The target is an SCP2 domain-containing protein from Rhodococcus, possibly just one domain of it.

Target sequence: MHVTNSTLAVATARLGALTGETPQAEGFRALGIAVRLVIDDSAHVVSLPPERSEAPDVTVALSSSDIVALADGDLGVVQALTQGRLGAQGPIFAAIGFAHVLTTL

Starting nanobody, numbered sequentially along the chain: QVQLVESGGGLVQPGGSLRLSCAASGSTSNIIETGWYRQAPGEQRESVASMESNGRTRYADSVKGRFTISRDNAKNTVALQMNSLKPEDTAVYYCHAETVLSGKFYDYWGQGTQVTVSS

This is the structural model for those sequences.
Amino acid sequence: MHVTNSTLAVATARLGALTGETPQAEGFRALGIAVRLVIDDSAHVVSLPPERSEAPDVTVALSSSDIVALADGDLGVVQALTQGRLGAQGPIFAAIGFAHVLTTL
Amino acid sequence: QVQLVESGGGLVQPGGSLRLSCAASGSTSNIIETGWYRQAPGEQRESVASMESNGRTRYADSVKGRFTISRDNAKNTVALQMNSLKPEDTAVYYCHAETVLSGKFYDYWGQGTQVTVSS
Repeated sequence: MHVTNSTLAVATARLGALTGETPQAEGFRALGIAVRLVIDDSAHVVSLPPERSEAPDVTVALSSSDIVALADGDLGVVQALTQGRLGAQGPIFAAIGFAHVLTTL
Repeated sequence: QVQLVESGGGLVQPGGSLRLSCAASGSTSNIIETGWYRQAPGEQRESVASMESNGRTRYADSVKGRFTISRDNAKNTVALQMNSLKPEDTAVYYCHAETVLSGKFYDYWGQGTQVTVSS
């Protein structure tokens, strides 16, 4: 399977709402966690928030298409978990909380 | 499905240099991080240096400024340049790769290469 640059670019653009003063960024900040996000269909690693890249609390794996699907409402967090589409190293509830934040994008 | 082969270990005097190399083969496009760990006798294995697929590097405090991790994507190799070596750097050094596939994380290890820093 070949991931196009446009899918990765769309996912990355959606993740941009987690920075700054948006309601989505406030929701993410309320979790109080640093996430090492692995966009696993491209093996790209993104640190959220970027300033906490040295000490992530959790590593989360999602495909670029699943990030977009969560943000668009086409994929639910429970569905992602039960279908093995949400990967995690570290506290699983932090990963679940992050996935819920993605649904607010 | 990643195989790792280390080379470059040996005996060196304090203050000397060594360059370790690790060749990766197999499903290398799934690698999200490569790096080096070391284990001295009677101690736990510790991270020395790593490089994420995005190029970000991390170093143990004890090696900062002396060791440099680098990567050659054309040869699928990662190297550790070790300068200003000290007796406390004596250890078996292991190449490590972390991969991801369909939301699952996997760790792969080389067999290790001995580095001995001694007069």

Every structure here is modelled, and every gain, loss or tie is a computed estimate rather than a measurement.

## Design 1: E33Q

Problem: What does E33Q, in the binder's CDR1, do to the starting design?

Solution: Computed binding stays about the same, and the edit is not kept. E33 forms a salt bridge with target R36, which neutral Q33 only grazes. Binder E52 and E98 also pair with R36, which may make E33's charge dispensable.

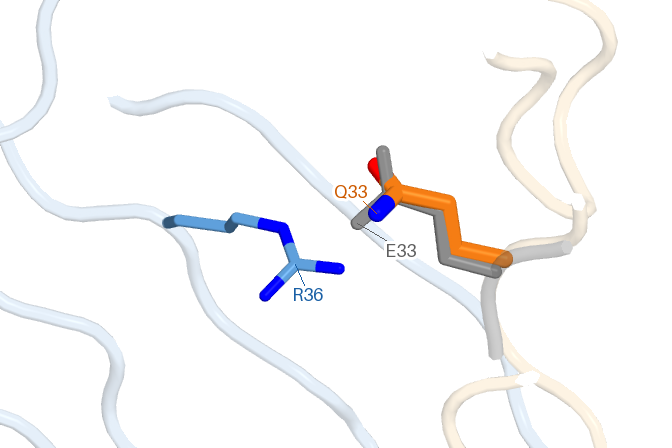
E33Q beside target R36, with the old side chain gray, the new one orange and target residues blue. In every panel, a dashed line is a polar contact in that particular model; the description keeps to bonds found in a majority of the models.

## Design 2: F105L

Problem: How does the starting design fare with F105L in CDR3?

Solution: It ranks worse. F105 rests against target T59, A61 and Q89, and leucine loses A61. Although binder V100 picks up target A43, the smaller side chain probably covers this strand surface less well than a flat ring.

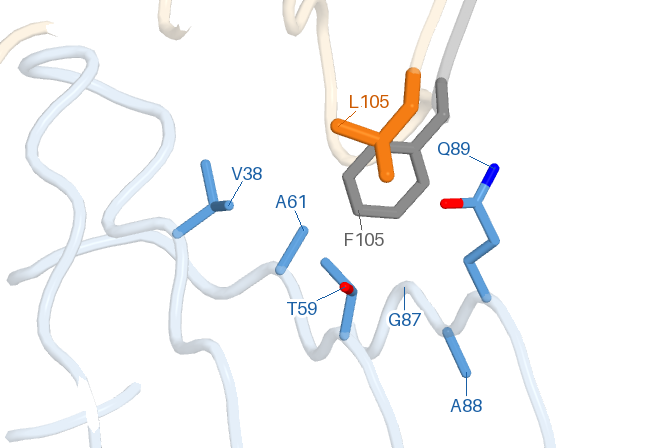
F105L with target T59, A61 and Q89.

## Design 3: S53G

Problem: What happens with S53G in CDR2?

Solution: The design is predicted to bind far worse. Binder S53 hydrogen-bonds to the backbone of target A43, and with glycine the model cannot place the binder reliably. Losing the hydroxyl and loosening the loop could both contribute.

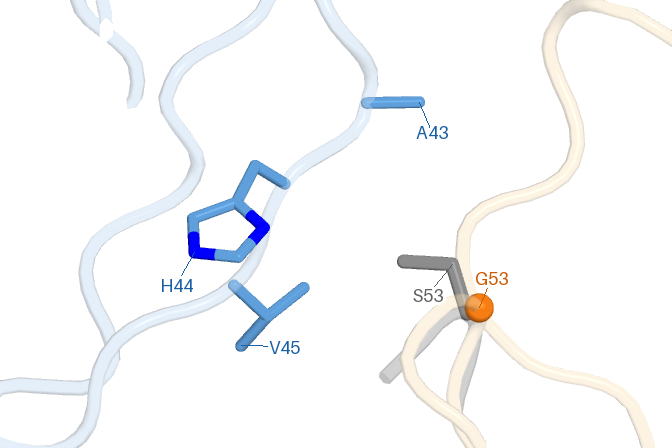
S53G with target A43, H44 and V45.

## Design 4: R56N

Problem: Does R56N in CDR2 help or hurt?

Solution: It is expected to help, and this design becomes the current lead. Asparagine keeps the hydrogen bond to target S47 but gives up contact with target S53. Binder R58 now lies against target E54 and hydrogen-bonds to its backbone, so the shorter side chain may let its neighbor settle in.

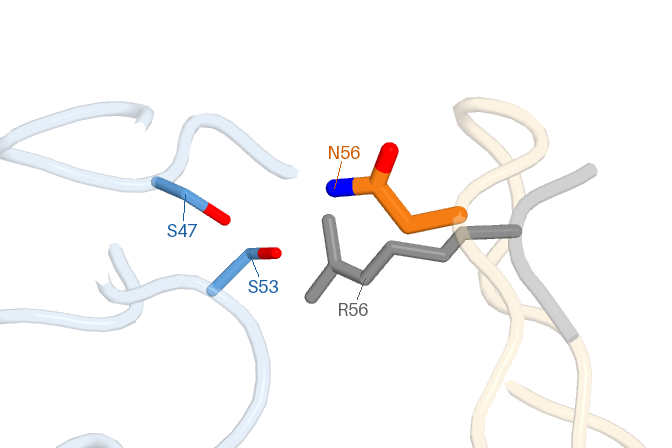
R56N with target S47 and S53.

## Design 5: R58T

Problem: How does the current lead respond to R58T in CDR2?

Solution: Computed binding goes down. Threonine still touches target E54 but loses arginine's hydrogen bonds to the backbone of target S53 and E54. Here that seems to outweigh removing a positive charge from beside target R36.

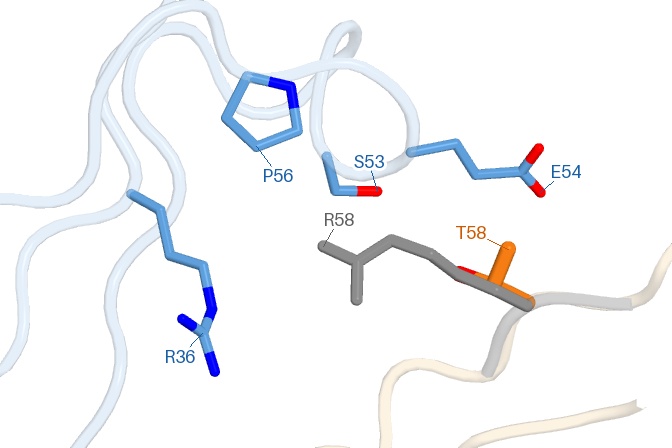
R58T with target R36, S53 and E54.

## Design 6: E33D, N56S, G103S, F105Y

Problem: What comes of combining E33D, N56S, G103S and F105Y, spread over the binder's CDRs?

Solution: The design ranks far worse, with no dependable binding position. The edited residues had engaged target R36, S47, D40 and the T59/A61/Q89 patch, respectively. Each change looks mild, but this design cannot separate their effects.

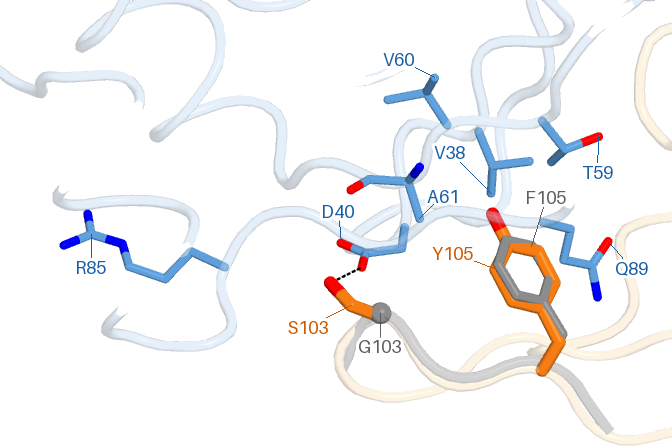
F105Y and G103S with target D40, T59, A61 and Q89.

## Design 7: F105M

Problem: How does F105M in CDR3 compare with the current lead?

Solution: It is predicted to bind worse. Methionine keeps target Q89 but loses T59 and A61. Binder V100 gains target A43, while binder E98 loses a hydrogen bond to Q89. As with leucine, being hydrophobic seems insufficient without the ring's shape.

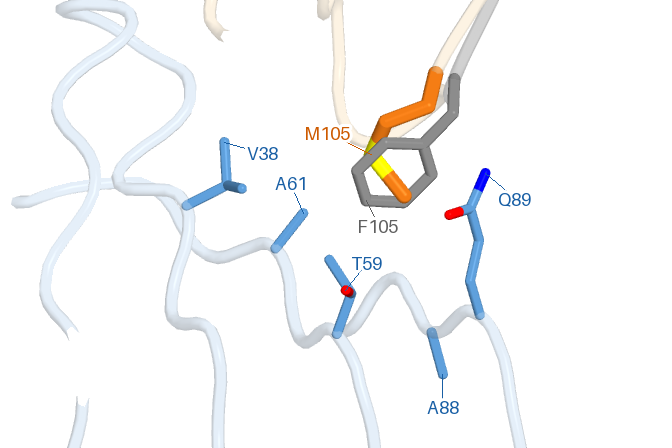
F105M with target T59, A61 and Q89.

## Design 8: F105Y

Problem: What does F105Y do on its own?

Solution: It is expected to hurt badly. The model no longer settles on a complex, perhaps because the surface under F105 cannot accommodate an added hydroxyl. This edit alone could account for design 6, though its companions there may also have hurt.

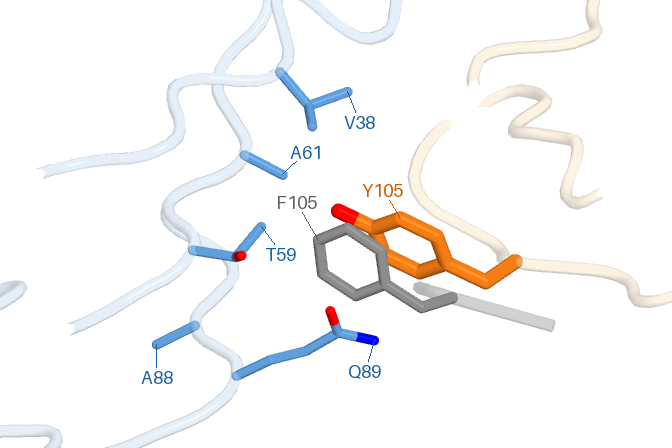
F105Y with target V38, T59, A61 and Q89.

## Design 9: E33Q, R58T, L101V, G103R

Problem: What if E33Q and R58T are joined by L101V and G103R in CDR3?

Solution: Computed binding goes up, and all these edits enter the current lead. R103 keeps glycine's backbone hydrogen bond to target D40, adds salt bridges with D40 and D66, and lies along A61, R85, L86 and G87.

Q33 and T58 shed contacts as before, binder E98 loses its bond to target Q89, and position 101 makes no lasting contact either way. Since E33Q alone was neutral and R58T alone ranked worse, G103R is a plausible source of the gain, but it is not isolated.

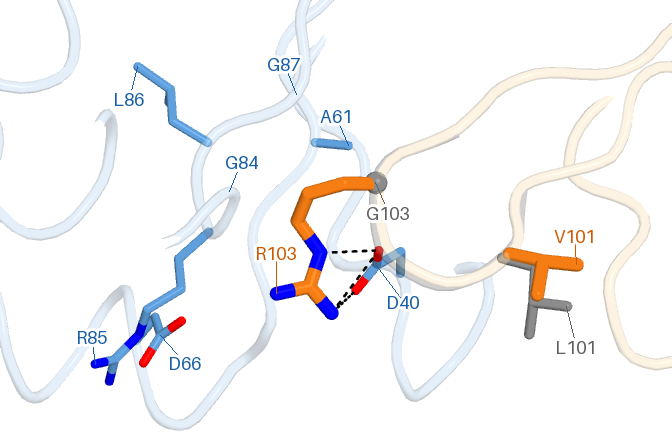
G103R and L101V with target D40, A61, D66 and R85.

## Design 10: S29W, I32Y, E98W, F105T

Problem: How do S29W and I32Y in CDR1 fare alongside E98W and F105T in CDR3?

Solution: By the model, the design is far less likely to bind, and its placement is uncertain. Binder S29 was peripheral, but I32 covered target V38, A43 and V45, E98 paired with target R36, and F105 supplied its ring. Crowding, lost charge or lost coverage could each be responsible.

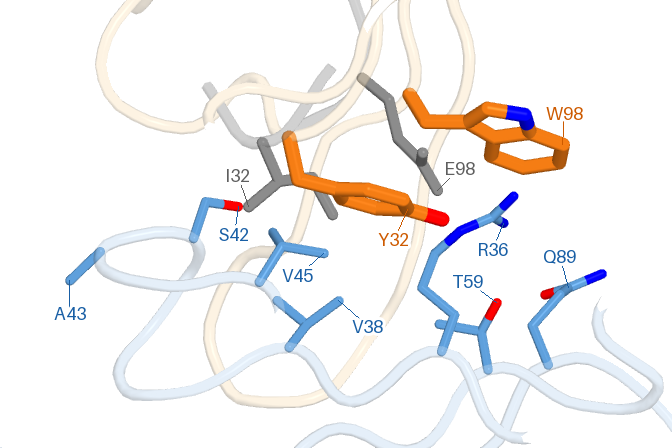
I32Y and E98W with target R36, V38, A43 and V45.

## Design 11: R103K

Problem: What is the effect of R103K in CDR3?

Solution: The design ranks better and takes over as the current lead. Lysine keeps the salt bridge with target D40 and contact with A61, R85 and G87, but drops D66, L86 and the backbone hydrogen bond.

Target V45 loses binder I32 while gaining contact with binder E52 and a backbone hydrogen bond from binder S53. The slimmer lysine may let CDR2 seat better, though the contacts do not clearly explain the gain.

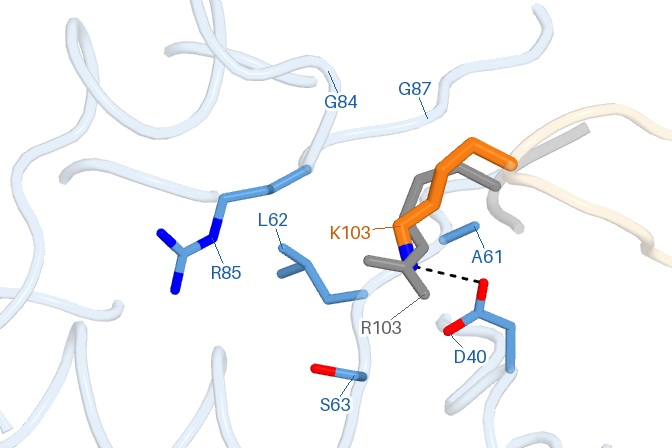
R103K with target D40, A61, R85 and G87.

## Design 12: N30Y, I32Q, S53G, N54S

Problem: What follows from N30Y and I32Q in CDR1, with S53G and N54S in CDR2?

Solution: The design is predicted to bind worse. Y30 makes no lasting contact, while Q32 adds a hydrogen bond to the backbone of target D40. G53 and S54 bond to target A43's backbone, and the bonds to V45 disappear.

Binder E52 trades its salt bridge with target R36 for H44, as Q33 hydrogen-bonds to R36. Binder T58 and V100 lose target E54 and V38, respectively. CDR2 appears to slip along the strand, though no single edit can be blamed.

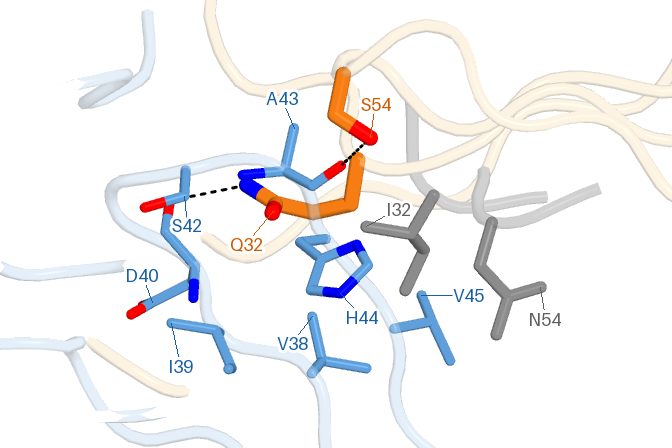
I32Q and N54S with target V38, D40, A43, H44 and V45.

## Design 13: I32Y, E52Q, S53I, T58N

Problem: Where does I32Y in CDR1, plus E52Q, S53I and T58N in CDR2, leave the binder?

Solution: Computed binding drops sharply. Q52 loses the salt bridge with target R36, and I53 touches A43 but has no hydroxyl for the target backbone. Y32 swaps target A43 for V45, and binder V100 leaves target V38 and D40.

N58 gains a hydrogen bond to target S53, and binder F105 reaches G87 and A88. These gains apparently cannot offset the losses, whose individual weights are unknown.

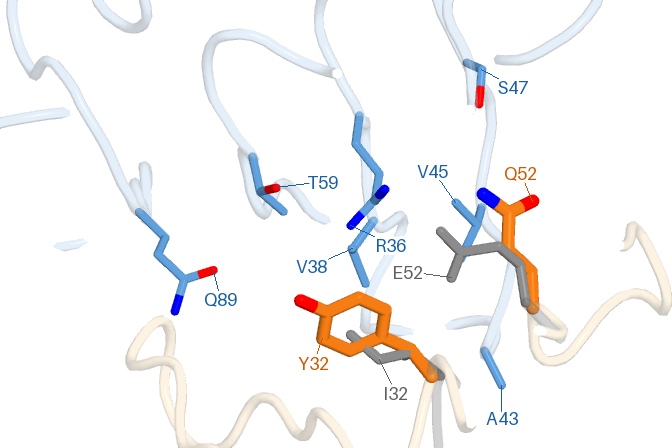
I32Y and E52Q with target R36, V38, A43 and V45.

## Design 14: F105Y

Problem: How does F105Y behave now that the current lead carries K103?

Solution: It again ranks far worse. Phenylalanine spans target V38, T59, A61 and Q89, while tyrosine keeps only Q89. Smaller rearrangements follow around target V45, S47 and S53. The hydroxyl probably pushes the ring off its patch.

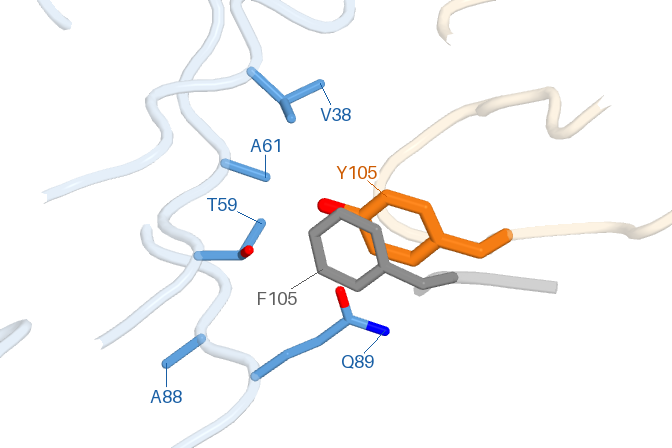
F105Y with target V38, T59, A61 and Q89.

## Design 15: F105A

Problem: What about F105A at the same CDR3 position?

Solution: It is expected to hurt greatly. Alanine only brushes target Q89, and binder V100 loses target D40. A methyl group seems much too small to cover the surface that phenylalanine does.

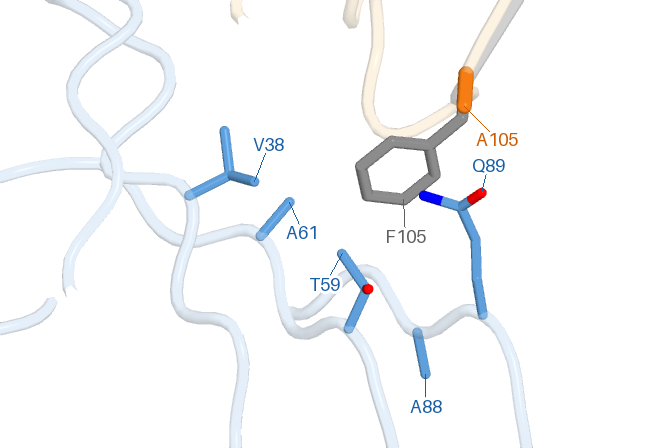
F105A with target V38, T59, A61 and Q89.

## Design 16: S29N

Problem: How does S29N in CDR1 affect the current lead?

Solution: The ranking is essentially unchanged, and the edit is not kept. Both residues just skim target A43, so this position probably contributes little.

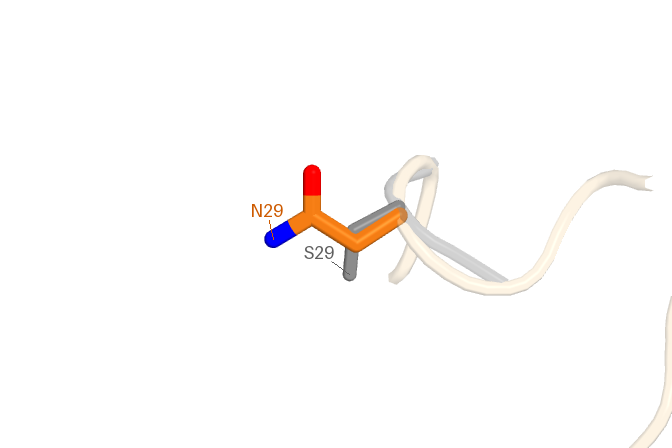
S29N, with no target residue close enough to be drawn.

## Design 17: E98P

Problem: What does E98P do in CDR3?

Solution: The design is predicted to bind much worse. Proline loses the salt bridge with target R36 and makes no lasting contact. Binder F105 gains target A88, but binder S53 and V100 lose target V45 and V38, respectively. Both the missing charge and proline's backbone constraint may matter.

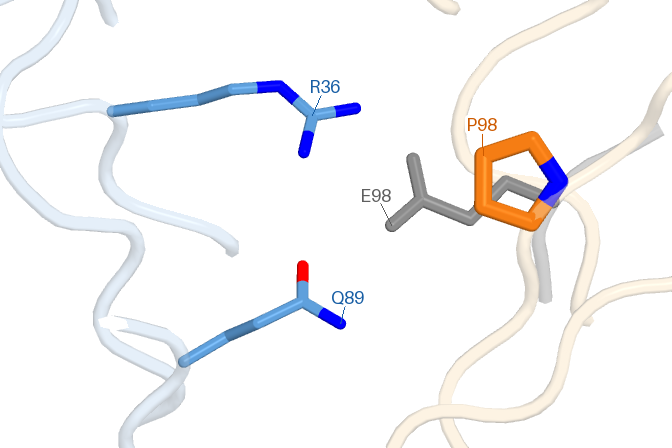
E98P with target R36 and Q89.

## What this target wants

Design 11 is the best overall. It carries E33Q, R56N, R58T, L101V and G103K, ranks far better than the start, and has a confidently predicted interface.

Final sequence: QVQLVESGGGLVQPGGSLRLSCAASGSTSNIIQTGWYRQAPGEQRESVASMESNGNTTYADSVKGRFTISRDNAKNTVALQMNSLKPEDTAVYYCHAETVVSKKFYDYWGQGTQVTVSS

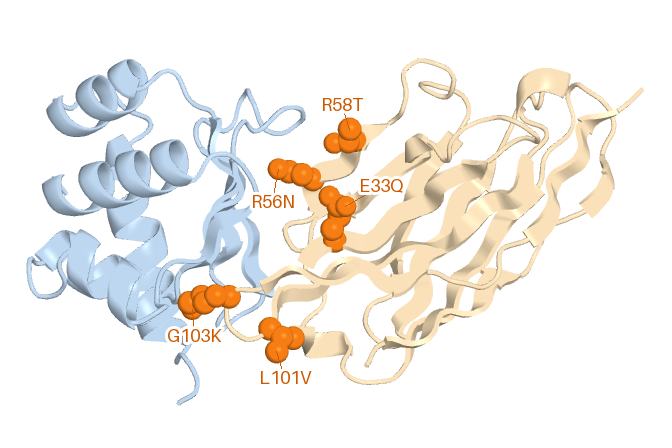
The final complex, with the target pale blue, the binder pale orange and side chains that differ from the start as orange spheres.

The predictions favor phenylalanine at binder position 105, covering target V38, T59, A61 and Q89. Leucine and methionine rank worse there, and tyrosine and alanine far worse. Nearby, they favor a positive charge at 103 facing target D40, with lysine ahead of arginine.

The best design offers target R36 acidic partners at binder 52 and 98, though the evidence for 52 comes only from combined edits. Small polar residues at binder 53 and 54 hydrogen-bond to the backbone of target A43 and V45, while hydrophobic I32 and V100 cover target V38. Asparagine is favored over arginine at binder 56, and positions 29 and 33 tolerate conservative changes.

The modelled results argue against replacing F105, putting glycine at 53 or proline at 98, and judging an edit only by how many contacts it adds.